The target was an archaeal 6-carboxytetrahydropterin synthase. Its site was a mostly helical surface, bordered by loops, that mixed charged and nonpolar side chains. The binders were nanobodies, none of which was made or assayed, so all structures and binding effects are predictions.

Target sequence: MISRRIYWRGEVSAAHRLELPYPSKCTDLHGHNYLIEIWATGELDETGMIIDYAEIKRSVSRYDHAFLNDMLEQPTAEQMAGAINESLRVPNVTELTVRVWEDRDSYAEVRWVREGH

Starting nanobody: QVQLQESGGGLVQAGGSLRLSCAASGRTLRLFMMGWFRQAPGKEREFVATIAPKPSNTYYTDSVKGRFTISRDNAKNTVYLQMNSLKPDDTAVYYCAAEPPSPYPRLREEEVRYWGQGTQVTVSS

Here is the predicted structure of the unmutated complex.
Amino acid sequence: MISRRIYWRGEVSAAHRLELPYPSKCTDLHGHNYLIEIWATGELDETGMIIDYAEIKRSVSRYDHAFLNDMLEQPTAEQMAGAINESLRVPNVTELTVRVWEDRDSYAEVRWVREGH
Amino acid sequence: QVQLQESGGGLVQAGGSLRLSCAASGRTLRLFMMGWFRQAPGKEREFVATIAPKPSNTYYTDSVKGRFTISRDNAKNTVYLQMNSLKPDDTAVYYCAAEPPSPYPRLREEEVRYWGQGTQVTVSS
């Protein structure tokens, strides 16, 4: 059996404010350069691709220059990774991992596997 | 496969109310922007309302503000449109729609990932 996987990486700049139940400097507006890494495993479509890199870039670019609090229930790297993951589950993809680096030391990662794989 | 199924449409007198439901199946869409479009006979499909993943973040087209309320129940994977003070001009097929998170306050038809099949709403005078 042949397993095929592609990799993509890119950056977006976005801002957020954490909504905490206690006073904190983390509730101030913060900007980050997020590094986004994506691994997609799947089957080739009629054009010979698992998923088009242009589709990945378009889905990730929705976050560039964005205020995450308006886009996500919670403006966290975890939810960002989850939302990007959900947006890229096209029919030919059977496994999808999205990793979102908030800084050079910290990331959140969401892995999804299609039922029956 | 993700599917959106609308229900709650029907015939109603002007001034009346209906509640539309849109149940999603195949996976949870709690991280998606959800909303409604409508298409009247002979017209292009038009935006009605959006609800973001953060449920307090809603947006409405001008002609329905104050009369329609969009809400979501993530536990039931369902979106609702409460339509009050209905007018004959509200007659249309209503479509549920899901779009990945976006910085724009309304759904953009070309960015919708999943569409429902539509439910007919007819408002008689």

Residues were numbered sequentially along each chain, without an antibody numbering scheme. Each variant was built on and compared with the incumbent, the best design up to that point.

The first variant combined N to Y at position 57 in CDR2 with S to P at position 102 in CDR3, and was predicted to destabilize the complex greatly. Binder N57 had hydrogen-bonded to the backbone of target D70, while binder S102 grazed target R62 and M71. The variant could not be placed reliably on the target, and neither substitution could be singled out.

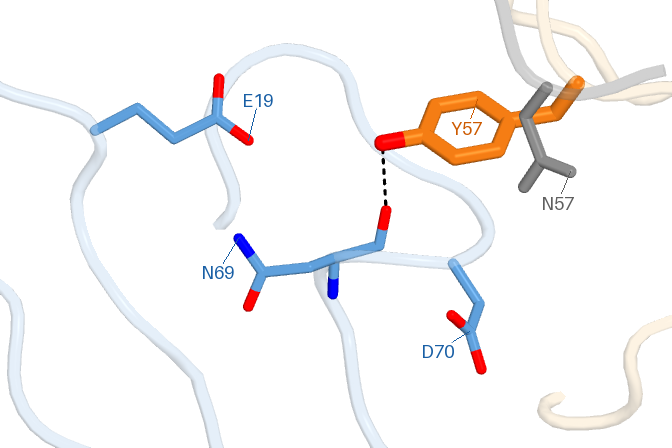
N to Y at position 57, with the old side chain gray, the new one orange and target E19, N69 and D70 blue. Here and below, any dashes link polar atoms that lie close in one sampled model; the text goes by what most predictions agree on, which may be fewer bonds.

T to S at position 28 in CDR1, together with P to A at position 101 in CDR3, was predicted to destabilize the complex. Binder T28 had only brushed target E86, whereas binder P101 lay against target M71, L72 and A83 and hydrogen-bonded through its backbone to target R62. No dependable binding geometry emerged to show the new contacts.

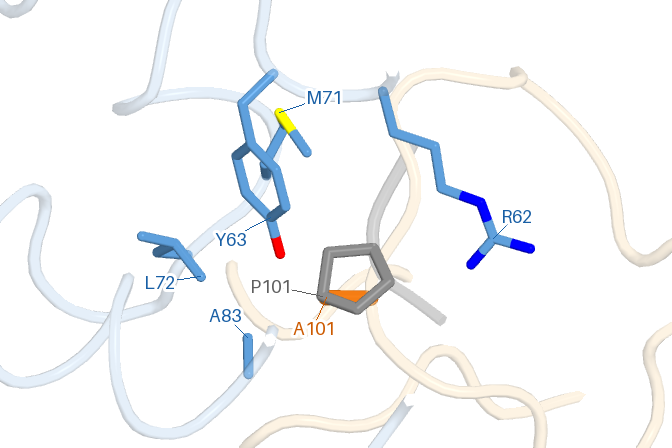
P to A at position 101, with target R62, Y63, M71, L72 and A83.

Three substitutions, R to I at position 27, F to P at position 32 and P to N at position 100, brought a large predicted destabilization. In CDR1, R27 had hydrogen-bonded to the backbone of target E86, and binder F32 rested on the same residue. In CDR3, P100 had contacted target R62 and S87. Removing one proline and adding another may have reshaped both loops, but the resulting arrangement was too uncertain to tell.

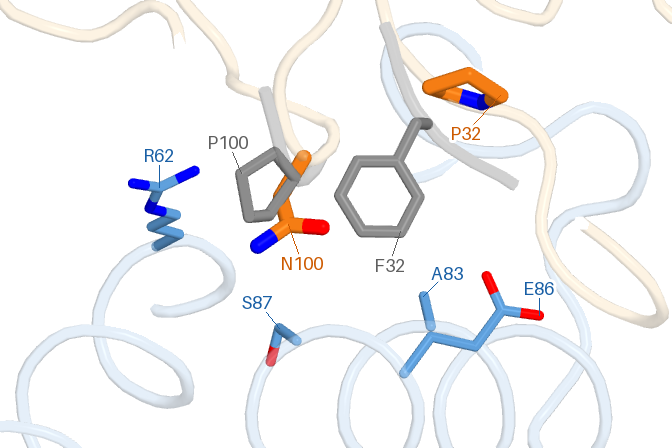
P to N at position 100 and F to P at position 32, with target R62, A83, E86 and S87.

On its own, T to S at position 28 was predicted to destabilize the complex, again leaving the binder's placement uncertain. Threonine's marginal contact with target E86 did not explain the cost of losing a methyl group. The earlier paired result therefore could not be attributed specifically to binder A101.

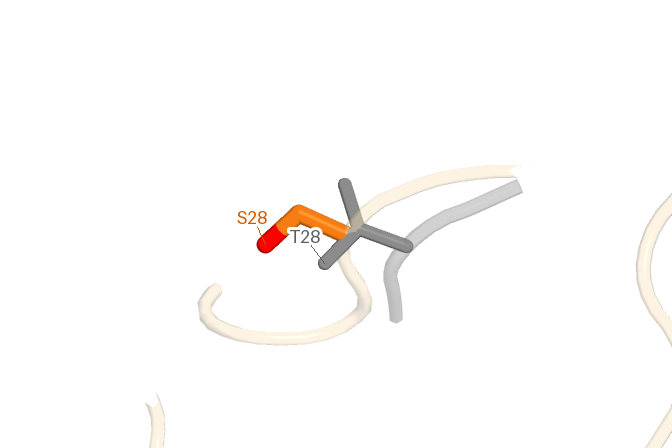
T to S at position 28, with no target residue near enough to be drawn.

A to R at position 52 in CDR2 was predicted to stabilize the complex, and this variant became the incumbent. Alanine had scarcely reached target D70, whereas arginine lay against it and hydrogen-bonded to its backbone. A long, positive hydrogen-bond donor plausibly suited this acidic spot, although binder N57 lost its own bond to target D70 and binder P101 left target L72.

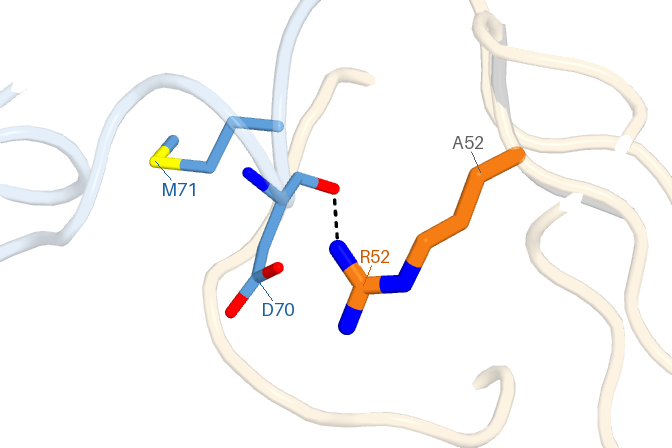
A to R at position 52, with target D70 and M71.

With P to K at position 53 in CDR2, the prediction was a less stable complex. Proline had nestled against target M71, L72 and E73. Lysine instead hydrogen-bonded to the backbones of target N69 and L72, and the binder shifted, taking its L31 off target G82 and A83. The new bonds apparently did not repay the disturbed packing.

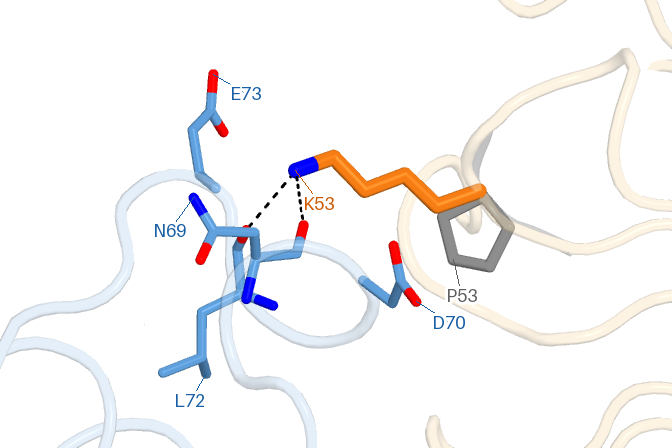
P to K at position 53, with the old binder overlaid on the new pose beside target N69, D70, L72 and E73.

P to D at position 103 in CDR3 was predicted to destabilize the complex severely. Proline had rested on target M71, and the aspartate variant had no trustworthy placement. A carboxylate was probably a poor partner for methionine, especially near acidic target D70, and the loop may also have lost rigidity.

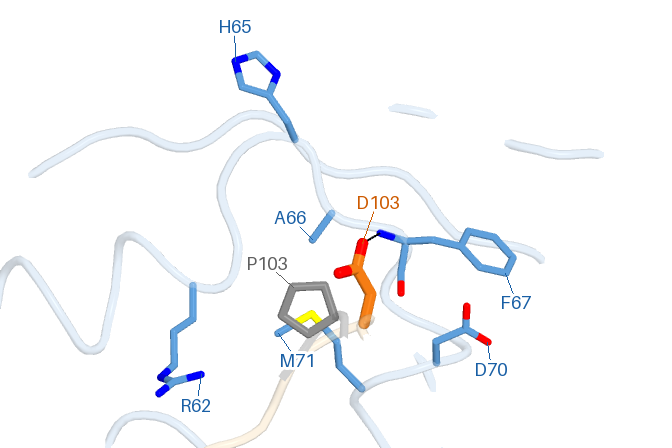
P to D at position 103, with target residues including R62, A66, D70 and M71.

F to W at position 32 in CDR1 gave a predicted stabilization and was carried forward. Phenylalanine had only skimmed target E86 in the incumbent, while tryptophan hydrogen-bonded to it. The likely benefit was a large aromatic side chain that also offered a polar group.

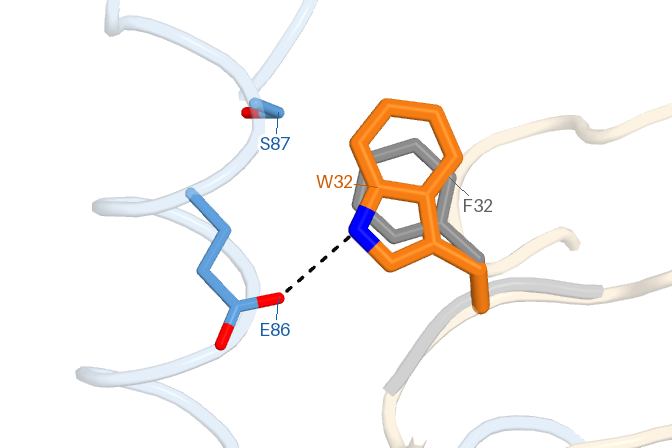
F to W at position 32, with target E86 and S87.

The next variant carried L to Y at position 31, P to A at position 53 and R to H at position 113. It was predicted to stabilize the complex and became the incumbent. In CDR1, Y31 kept leucine's contacts with target G82, A83 and E86, extended to target Q79 and bonded to E86 through its own backbone. In CDR2, A53 retained only target L72, and in CDR3, H113 gave up arginine's bond to the backbone of target S87. Binder T28 and the backbone of binder R30 gained hydrogen bonds to target E86, while binder W32 lost its bond. Better seating of CDR1 may have outweighed the losses, but no substitution was tested alone.

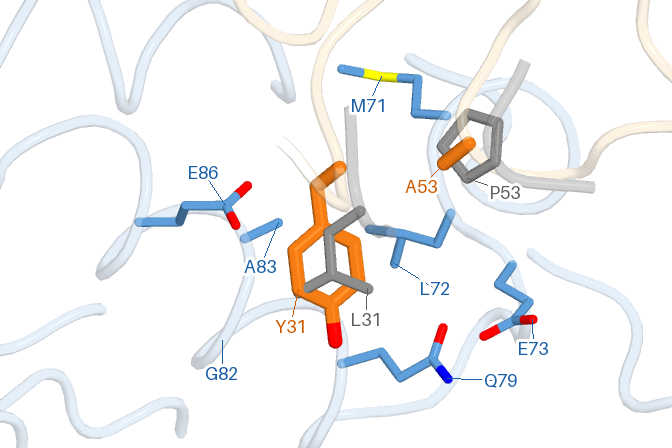
L to Y at position 31 and P to A at position 53, with target M71, L72, E73, Q79, G82, A83 and E86.

R to S at position 30 in CDR1 was predicted to destabilize the complex. Serine lost arginine's salt bridge with target E73, kept the backbone bond to target E86 and added a side-chain bond there, while binder T28 lost its bond to that glutamate. The cost may have come from the smaller side chain or from this rearranged network.

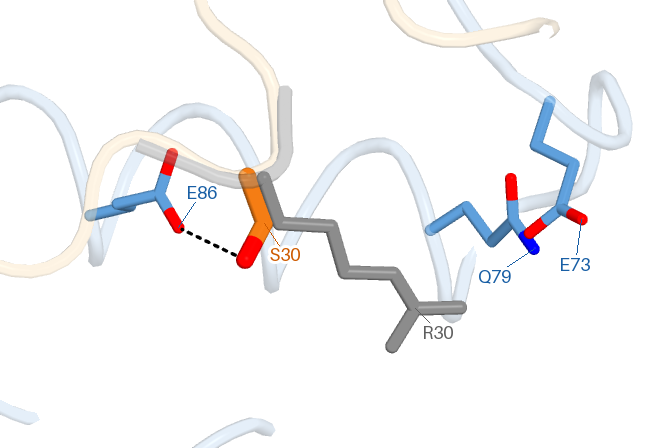
R to S at position 30, with target E73, Q79 and E86.

For S to Y at position 102 in CDR3, a large destabilization was predicted. Serine had made only glancing contact with target M71, whereas tyrosine pressed against target R62. The ring may have crowded a proline-rich segment with little freedom to adjust.

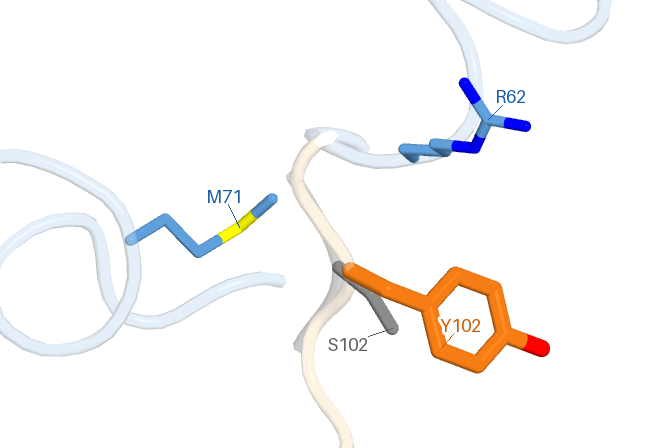
S to Y at position 102, with target R62 and M71.

S to T at position 102 was also predicted to destabilize the complex, though less than tyrosine. Threonine lightly touched target R62 as well as M71, a difference too small to explain the result. Both outcomes suggested that this position tolerated little added bulk.

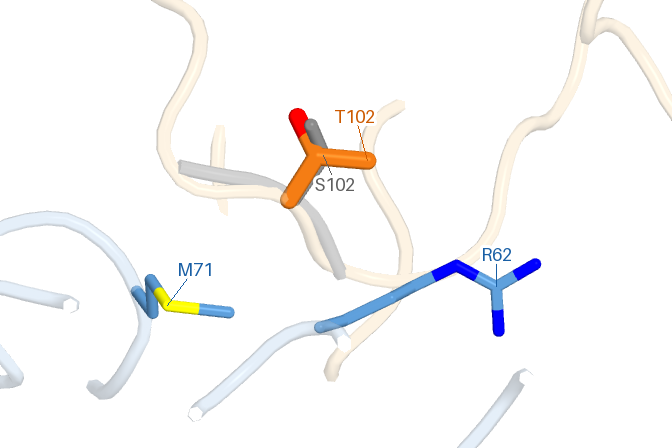
S to T at position 102, with target R62 and M71.

R to Y at position 30 left predicted stability essentially unchanged, so arginine stayed. Tyrosine preserved the backbone bond to target E86, but the salt bridge with target E73 disappeared, as did one between binder K54 and target E19. The E73 bridge thus seemed dispensable, at least with another large side chain at this position.

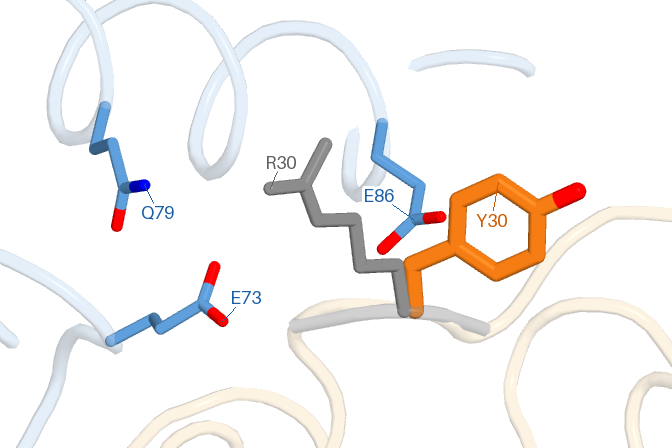
R to Y at position 30, with target E73, Q79 and E86.

Together, R to P at position 27 and W to Y at position 32 were predicted to stabilize the complex, and both were kept. Binder P27 had no lasting target contact, forfeiting arginine's bond to the backbone of target E86. Binder Y32 settled against target E86 and S87, which tryptophan had by then only grazed. In CDR3, E99, P100 and P101 gained packing against target R62, S87 and M71, respectively, while binder T28, A53 and K54 lost contacts. A better-fitting ring, a stiffer CDR1 or both could have been responsible.

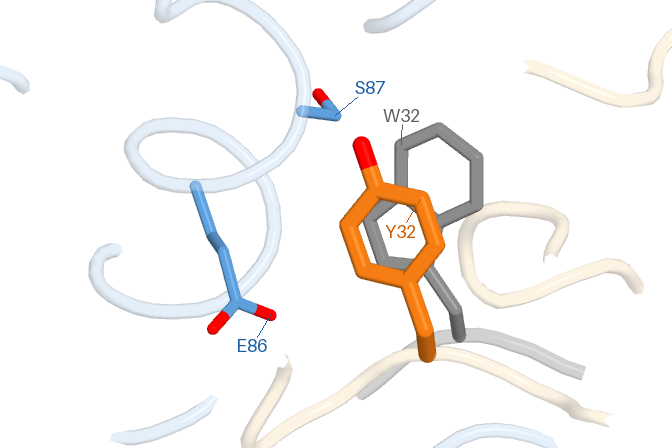
W to Y at position 32, with target E86 and S87.

Y to T at position 32 was predicted to destabilize the complex. Threonine bonded through its backbone to target E86 but lost the ring's packing against target E86 and S87. Covering this surface appeared to matter more than the added hydrogen bond.

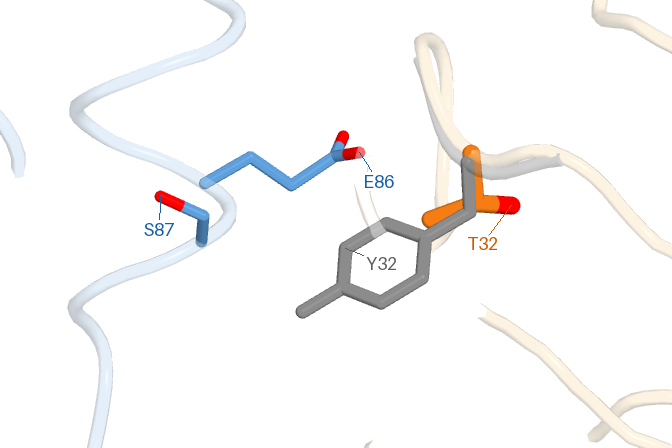
Y to T at position 32, with target E86 and S87.

The best design differed from the start by P27, Y31, Y32, R52, A53 and H113. It was predicted to form a far more stable complex, with a confidently modelled interface.

Final nanobody: QVQLQESGGGLVQAGGSLRLSCAASGPTLRYYMMGWFRQAPGKEREFVATIRAKPSNTYYTDSVKGRFTISRDNAKNTVYLQMNSLKPDDTAVYYCAAEPPSPYPRLREEEVHYWGQGTQVTVSS

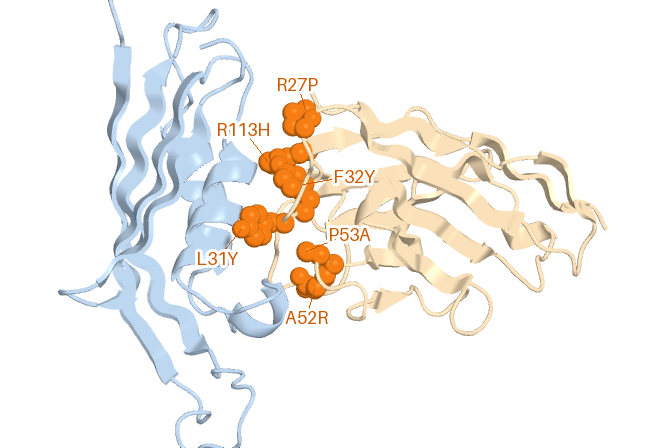
The final complex, with the target pale blue, the binder pale orange and side chains that differ from the start as orange spheres.

Overall, the predictions favored aromatic side chains at binder positions 31 and 32, covering the target helix from Q79 to S87, with CDR1 backbone bonds to target E86. They also favored arginine at position 52, reaching the backbone of target D70. In CDR3, prolines at 100, 101 and 103 covered target R62, M71, A83 and S87, while binder E99 and E111, never varied, formed salt bridges with target R62. Binder position 30 accepted arginine or tyrosine. The predictions argued against serine at 28 or 30, threonine at 32, lysine at 53, added bulk at 102 and aspartate at 103.